Target, a phosphopantetheine-binding protein from Streptomyces sp. MUSC 14: MNWDKRFEELLREYLPFLGADVPLEDDTDLRVSGLDSLGAVELLGSLEGAYGIHFVDDVLTLDTFATPAALWQTMTRLQQKKAA

Starting antibody Fv: VH: QVQLPESGPRLVKPSETLSLTCSVSGEYVGKRGIAWTWIRQHPGKGLEWIGNIYSGGRTLYSPSLKTRLTISIDTSKNQFYLRLNSATAADTAVYYCARFQKPEGGSETTASVIDVWGQGTTVTVSS VL: DIVMTQSPLSLPVTPGEPASISCRSSQSLLESDAFTDLDWYLQKPGQSPQLLIYLISNRYSGVPDRFSGSGSGTYFTLKISRVEAEDVGVYYCMQGSLRTFTFGQGTKVEIK

Structure prediction before any mutation:
């Protein structure tokens, strides 16, 4: 998955158990890496501000916060709707 | 020691706006990793969640109240607020403000709980 | 929306005996979002609610070990191994998620 540097920097702020020298992979488990419910909501707010998008309830599914790839795909779909 | 006194008018007329303030002490209201919550309890009934506001300003509202509800935060006064428009007698309740955060002393990293509650304030909606 | 249904709604108890309260969700909490929780709260007479159990089975700090929680999916239980007079009040289960928070209707525990 080819996310930009800004996305990775924002996401890492909410992954306290992922070491700074550990690569963020497509399948990295975000919850094992330290993402909790409060962190998830704050991360959504940061992404909304940085990318000018809004996470509607329909995209907040079981898989949305599973991995960086899943979150990036959700965000990209929302960006494409905005641009269209 | 965190304290969450609620304040506002005890009597609200039907169709007017119910407005409450939670004055937070012992904690910065804008601190990351905390959400601020409103909960109410109708006379002789159980608890009803109203909504949350998170430190970054994102809100989460009960679907049944969403169209009438605004929760806001003022970091300069260290307060957060409840506004419920078009009040009816069905809004008569004890209103609590509360803190939602990771449990203190727990080892769990994914759980968040309502750990501090205000004393509650009674609001009556009546002509 | 997830509905939380408690049983019983009224539970008269004799001190020293066990008590059990159930909470059922209208849909599996395992199939909600990844951060969906089940907690238990107690509201003693004349007081604000207080946390007892979080994430199904973890006792909150200061909660006596006679309180325990269990369950999964749609069915959850709070147990008191030996009821004390100070345990009277209304017990609420609550689900919390990224979308909503929902309390059960409460179980009133009182000494008979």
């Amino acid at each position: 998955m080819n996310w930009d540097k800004r996305f990775e920097e924002l996401l890492r702020e909410y992954l306290p158990f992922l070491g700074a020298d550990v690569p963020l992979e497509d399948d990295t488990d975000l919850r094992v890496s330290g993402l909790d419910s409060l962190g998830a909501v704050e991360l959504l707010g940061s992404l909304e501000g940085a990318y000018g998008i809004h996470f509607v309830d329909d995209v907040l599914t079981l898989d949305t916060f599973a991995t960086p790839a899943a979150l990036w795909q959700t965000m990209t779909r929302l960006q494409q709707k905005k641009a269209a | 020691q965190v304290q969450l006194p609620e304040s506002g008018p005890r009597l609200v007329k039907p169709s007017e706006t119910l407005s409450l303030t939670c004055s937070v002490s012992g904690e910065y209201v804008g601190k990351r990793g905390i959400a601020w919550t409103w909960i109410r309890q109708h006379p002789g009934k159980g608890l009803e969640w109203i909504g949350n506001i998170y430190s970054g300003g994102r809100t989460l509202y009960s679907p049944s109240l969403k169209t009438r509800l605004t929760i806001s935060i003022d970091t300069s006064k260290n307060q957060f607020y409840l506004r419920l428009n078009s009040a009816t007698a069905a809004d008569t309740a004890v209103y609590y403000c509360a803190r939602f955060q990771k449990p203190e002393g727990g080892s769990e990293t994914t759980a968040s709980v309502i750990d501090v509650w205000g004393q509650g304030t009674t609001v009556t909606v009546s002509s | 929306d997830i509905v939380m249904t408690q049983s019983p709604l009224s539970l008269p108890v004799t001190p020293g005996e066990p008590a059990s309260i159930s909470c059922r969700s209208s849909q599996s909490l395992l199939e909600s979002d990844a951060f969906t929780d089940l907690d238990w709260y107690l509201q003693k007479p004349g007081q604000s609610p207080q946390l007892l159990i979080y994430l199904i089975s973890n006792r909150y700090s200061g909660v006596p070990d006679r309180f325990s929680g269990s369950g999964s999916g749609t069915y959850f239980t709070l147990k008191i191994s030996r009821v004390e007079a100070e345990d009277v009040g209304v017990y609420y289960c609550m689900q919390g998620s990224l979308r909503t928070f929902t309390f059960g209707q409460g179980t009133k525990v009182e000494i008979k």

The site is mostly helical. It includes acidic E13, E42 and E48, nonpolar L38, V41, L44, L62 and F65, and loop residues such as D36 and L60. Binder residues carry HC (heavy chain) or LC (light chain), numbered sequentially along each; unprefixed residues are the target's.

Every structure and effect on binding here comes from computation, not experiment. Each design is built on the best so far, the baseline, and compared with it.

## Design 1

In what direction, if any, would HC R58F/LC L98S move binding?

Result: Downward, by prediction. In CDR-H2, HC R58 forms a salt bridge with E48 and hydrogen-bonds to the F55 backbone. Phenylalanine can do neither, and rests against V41 and G45. In CDR-L3, the small serine gives up leucine's packing against S37 and F65. Either loss could matter.

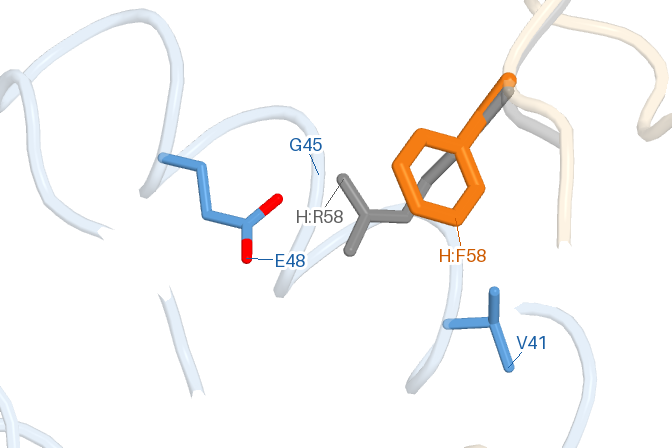
HC R58F near V41, G45 and E48, the old binder overlaid on the new pose, with old side chains gray, new ones orange and target residues blue. The close-ups each come from a single predicted structure, whose polar contacts are dashed; the text counts only contacts that most of the models share.

## Design 2

Will LC A34F/LC L98V let the binder engage the target more strongly?

Result: No, about as strongly, as modelled. LC F34 in CDR-L1 trades alanine's contacts with R31 for packing against L60. LC V98 keeps S37 and swaps F65 for V41, so the new nonpolar contacts may offset the old.

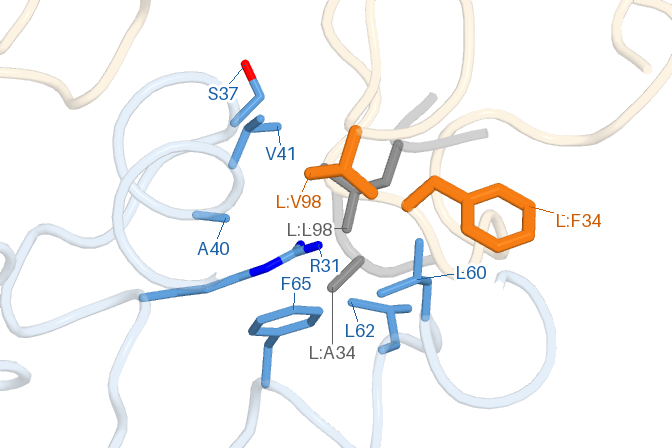
LC L98V and LC A34F with R31, S37, V41, L60 and F65.

## Design 3

Does HC I34M/LC A34M improve binding, or is it a liability?

Result: Neither; it is predicted to be neutral. HC 34 in CDR-H1 only grazes L38 and E42 with either side chain. LC M34 keeps its backbone hydrogen bond to R31 and reaches F65 and A66, with no evident net benefit.

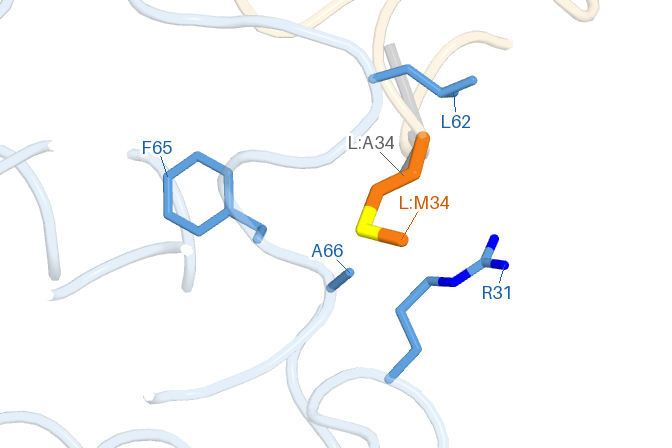
LC A34M with R31, L62, F65 and A66.

## Design 4

Which way, if at all, would HC Y54N/LC F35P move binding?

Result: Sharply downward in the prediction, with no reliable placement on the target. In the baseline, HC Y54 covers L38 and V41, while LC F35 lies against R31, L35, D36, S37, A40 and F65. Removing both aromatic rings probably strips away central packing, and proline may also distort CDR-L1.

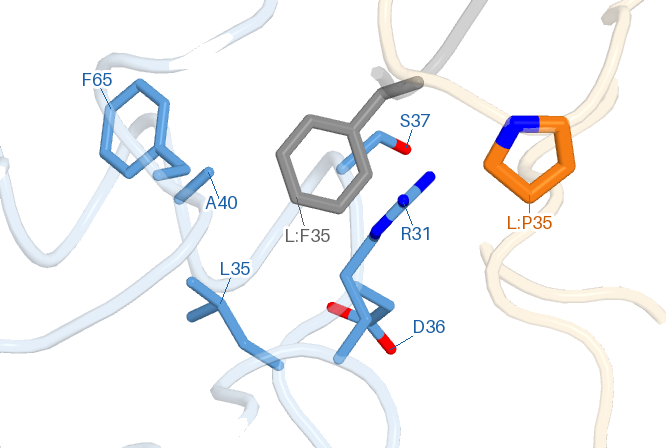
LC F35P overlaid on the baseline pose, with R31, L35, D36, S37, A40 and F65.

## Design 5

Will HC R32W/HC G33V/HC R58Y make the binder hold more strongly?

Result: No, less strongly, as computed. HC W32 in CDR-H1 lies against E13 and Y14, but arginine's salt bridge to E42 is gone. HC V33 touches L38 instead of hydrogen-bonding to E42, and HC Y58 loses the E48 bridge. Packing seems a poor exchange for these polar bonds.

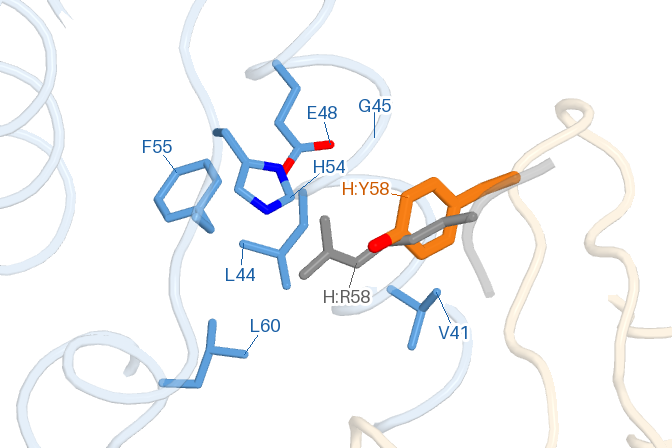
HC R58Y with V41, L44, G45, E48 and F55.

## Design 6

Does HC A35N/HC Q101K help binding, or hinder it?

Result: It is a predicted liability. Both positions merely brush L38, before and after. However, HC Y54 and HC F100 lose their packing against that leucine, so the substitutions may disturb their neighbours.

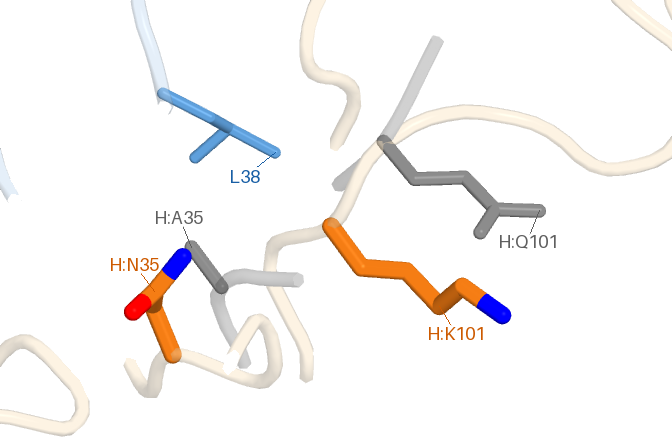
HC A35N and HC Q101K beside L38.

## Design 7

In what direction, if any, would HC R32V/LC L98Q/LC R99H move binding?

Result: Steeply downward by prediction, and the complex cannot be modelled with confidence. Valine cannot reproduce the bonds from HC R32 to Y14 and E42. Glutamine puts a polar group where LC L98 meets F65, and histidine may not reach the L60 backbone as LC R99 does. Their separate costs are unknown.

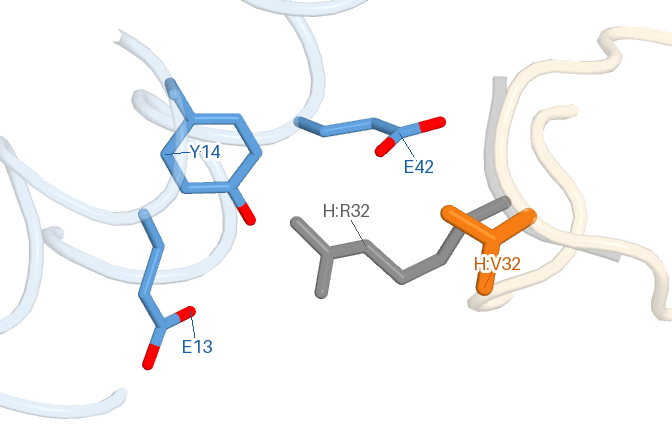
HC R32V overlaid on the baseline pose, with E13, Y14 and E42.

## Design 8

Will HC F100Y/LC L30F/LC F35W let the binder engage more strongly?

Result: No, predicted binding is about the same. HC Y100 in CDR-H3 still meets L38, and LC F30 makes no lasting contact. LC W35 keeps phenylalanine's partners, adding L62 and a hydrogen bond to the L35 backbone. This spot appears to accommodate either ring.

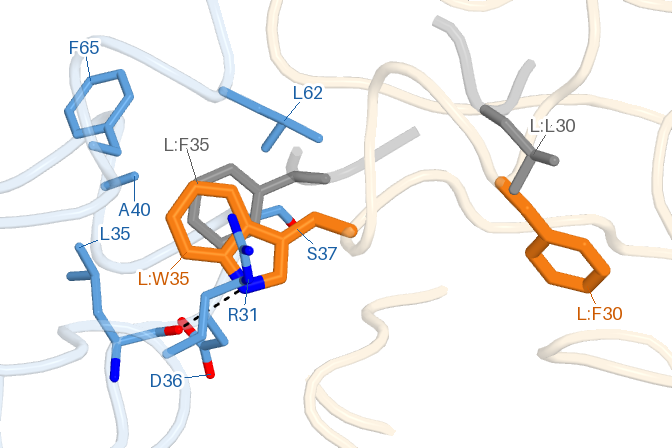
LC F35W and LC L30F with R31, L35, S37, L62 and F65.

## Design 9

Does HC G33K/HC S55I improve binding, or is it a liability?

Result: Neither, as modelled. HC K33 keeps its backbone bond to E42 and adds a hydrogen bond to the E13 backbone. HC I55 lacks the hydroxyl that bonded to E42. Gain and loss may cancel.

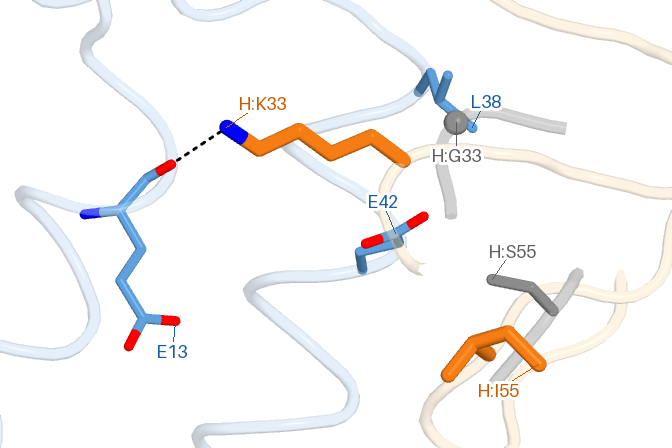
HC G33K and HC S55I with E13, L38 and E42.

## Design 10

Which way, if at all, would HC R32D/HC G33P shift binding?

Result: Downward, in the computation. HC D32 places a negative charge near E42, probably turning attraction into repulsion. HC P33 touches L38 but has no backbone NH to donate to E42.

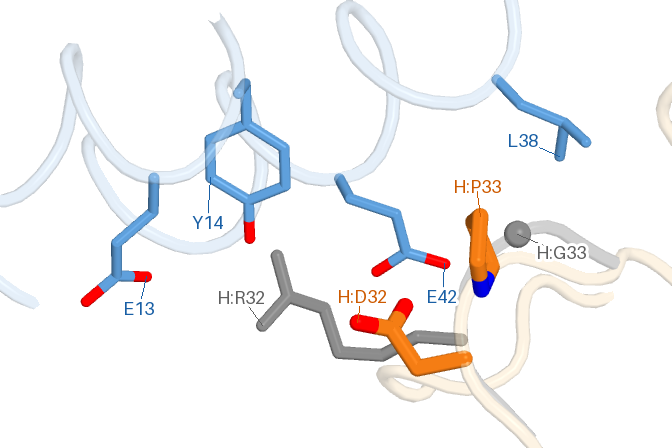
HC R32D and HC G33P with E13, Y14, L38 and E42.

## Design 11

Will HC G56R/HC R58K let the binder engage the target more strongly?

Result: Yes, more strongly, by prediction, and this becomes the baseline. HC G56 has no stable contact, whereas arginine here forms a salt bridge with E13, hydrogen-bonds to Y14, and meets E42 through packing and a backbone bond. HC R32 gives up Y14 and E42 for the E13 backbone. HC K58 retains only the E48 bridge. The added positive charge plausibly suits this acidic patch, though neither substitution is tested alone.

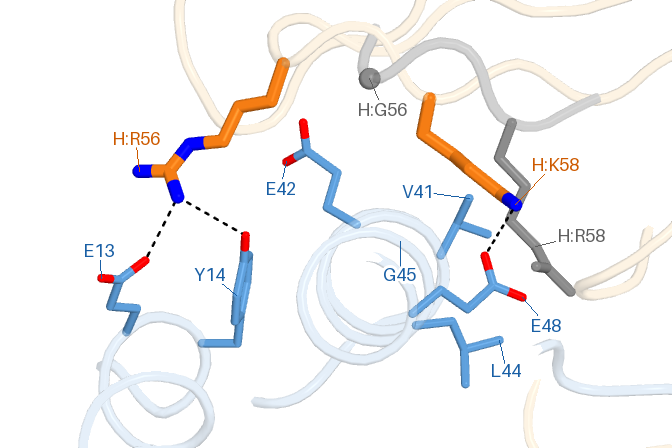
HC R58K and HC G56R with E13, Y14, E42 and E48.

## Design 12

Does HC R56K/LC S32D improve binding, or weaken it?

Result: Neither; the predicted effect is neutral. HC K56 reproduces arginine's contacts with E13, Y14 and E42, suggesting that either long, positive side chain serves. LC 32 in CDR-L1 goes from grazing T61 and L62 to a backbone hydrogen bond with L62, without an overall gain.

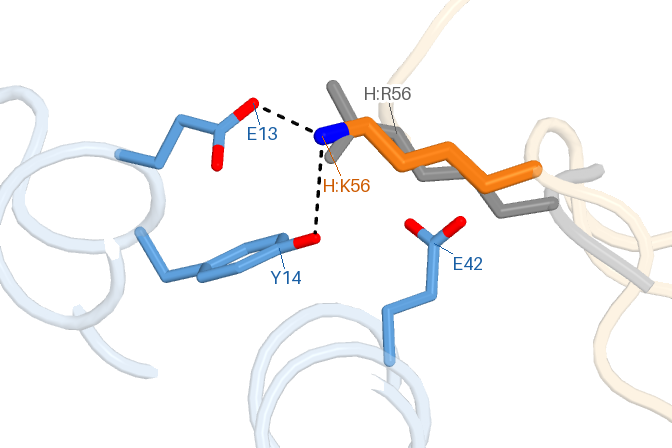
HC R56K with E13, Y14 and E42.

## Design 13

In what direction, if any, would HC F100R/LC S32T move binding?

Result: Upward, as modelled, and both substitutions join the baseline. HC R100 lies against L38 as phenylalanine did, presumably using its hydrocarbon stem. LC T32, like serine, only skims the target around T61 and L62. These contacts do not explain the gain.

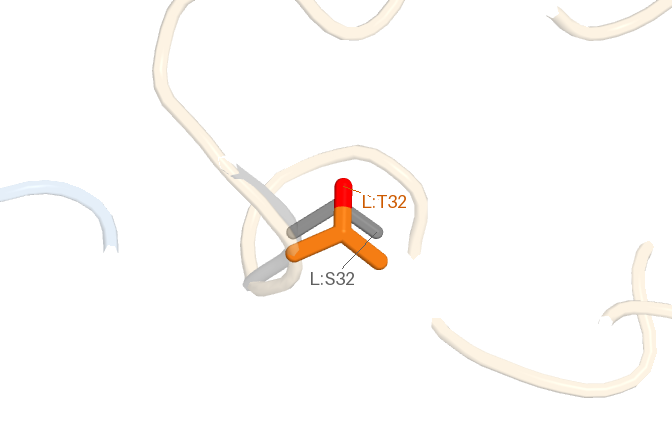
LC S32T, with no target residue close enough to draw.

## Design 14

Will HC R32N/LC A34L make the binder hold more strongly?

Result: No, far less strongly, by prediction. HC 32 loses its faint touch on E13, and LC L34 adds L62 and F65 to its contact with R31. Elsewhere, HC R100 comes away from L38. That loss or the missing positive charge may contribute, but the contacts hardly account for so large a drop.

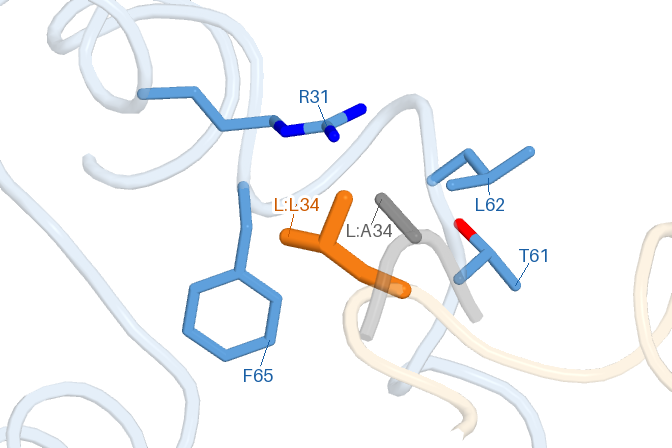
LC A34L with R31, T61, L62 and F65.

## Design 15

Does HC Y54H/HC K102Q improve binding, or is it a liability?

Result: It is a computed liability. HC H54 keeps tyrosine's contacts with L38, V41 and E42, but neighbouring HC S55 and HC R56 lose hydrogen bonds to E42. In CDR-H3, uncharged HC Q102 forfeits lysine's salt bridge to D36. Either change could be responsible.

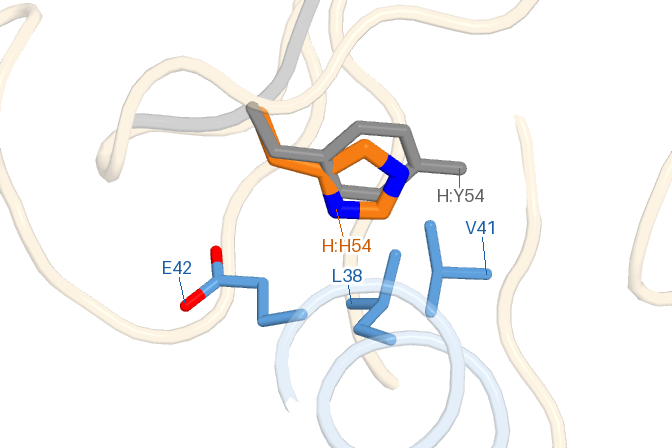
HC Y54H with L38, V41 and E42.

## Design 16

In what direction, if any, would HC E108S/HC T110Y/LC D33N move binding?

Result: Upward, by prediction, and all three carry forward. HC Y110 keeps threonine's packing against R31 and D36 and its backbone bonds to S37. HC 108 stays clear of the target, and LC 33 remains at its edge. LC T32 and LC A34 gain backbone bonds to L62 and L60, while HC S55 loses its bonds to E42 and HC K58 its bridge to E48. Removing two negative charges may help against an acidic site.

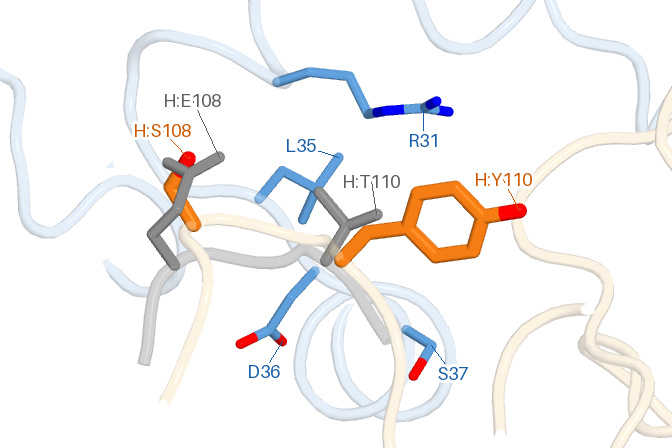
HC T110Y and HC E108S with R31, L35, D36 and S37.

## The resulting binder

Design 16 is the best overall, with a confidently modelled interface and far better predicted binding than the start. It carries HC G56R/R58K/F100R/E108S/T110Y and LC S32T/D33N.

Final sequence: VH: QVQLPESGPRLVKPSETLSLTCSVSGEYVGKRGIAWTWIRQHPGKGLEWIGNIYSRGKTLYSPSLKTRLTISIDTSKNQFYLRLNSATAADTAVYYCARRQKPEGGSSTYASVIDVWGQGTTVTVSS VL: DIVMTQSPLSLPVTPGEPASISCRSSQSLLETNAFTDLDWYLQKPGQSPQLLIYLISNRYSGVPDRFSGSGSGTYFTLKISRVEAEDVGVYYCMQGSLRTFTFGQGTKVEIK

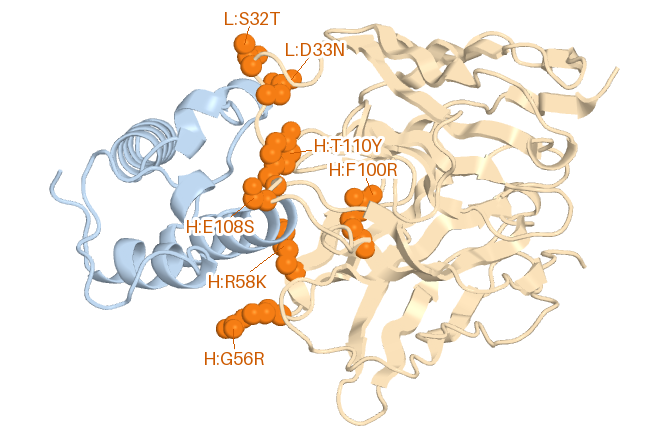
The whole final complex, target pale blue and binder pale orange, with side chains that differ from the start as orange spheres.

## What this target wants

Because substitutions come in groups, preferences at single positions are inferences. The predictions favor packing over the nonpolar centre: tyrosine at HC 54 against L38 and V41, phenylalanine or tryptophan at LC 35 near A40 and F65, and a nonpolar side chain at LC 98. Backbone bonds from HC 110 to S37, and from LC 32 and LC 34 to L62 and L60, complete the fit.

Around that centre, they favor positive side chains: arginine at HC 32 near E13, arginine or lysine at HC 56 near E42, and lysine at HC 102 for D36. HC R100 covers L38, and LC R99 pairs with E48 in the final model. Every design replacing HC R32 fares worse, as do those with an aromatic at HC 58, a polar residue at LC 98, or proline at HC 33 or LC 35. The predictions argue against these changes, and against placing negative charge beside E42.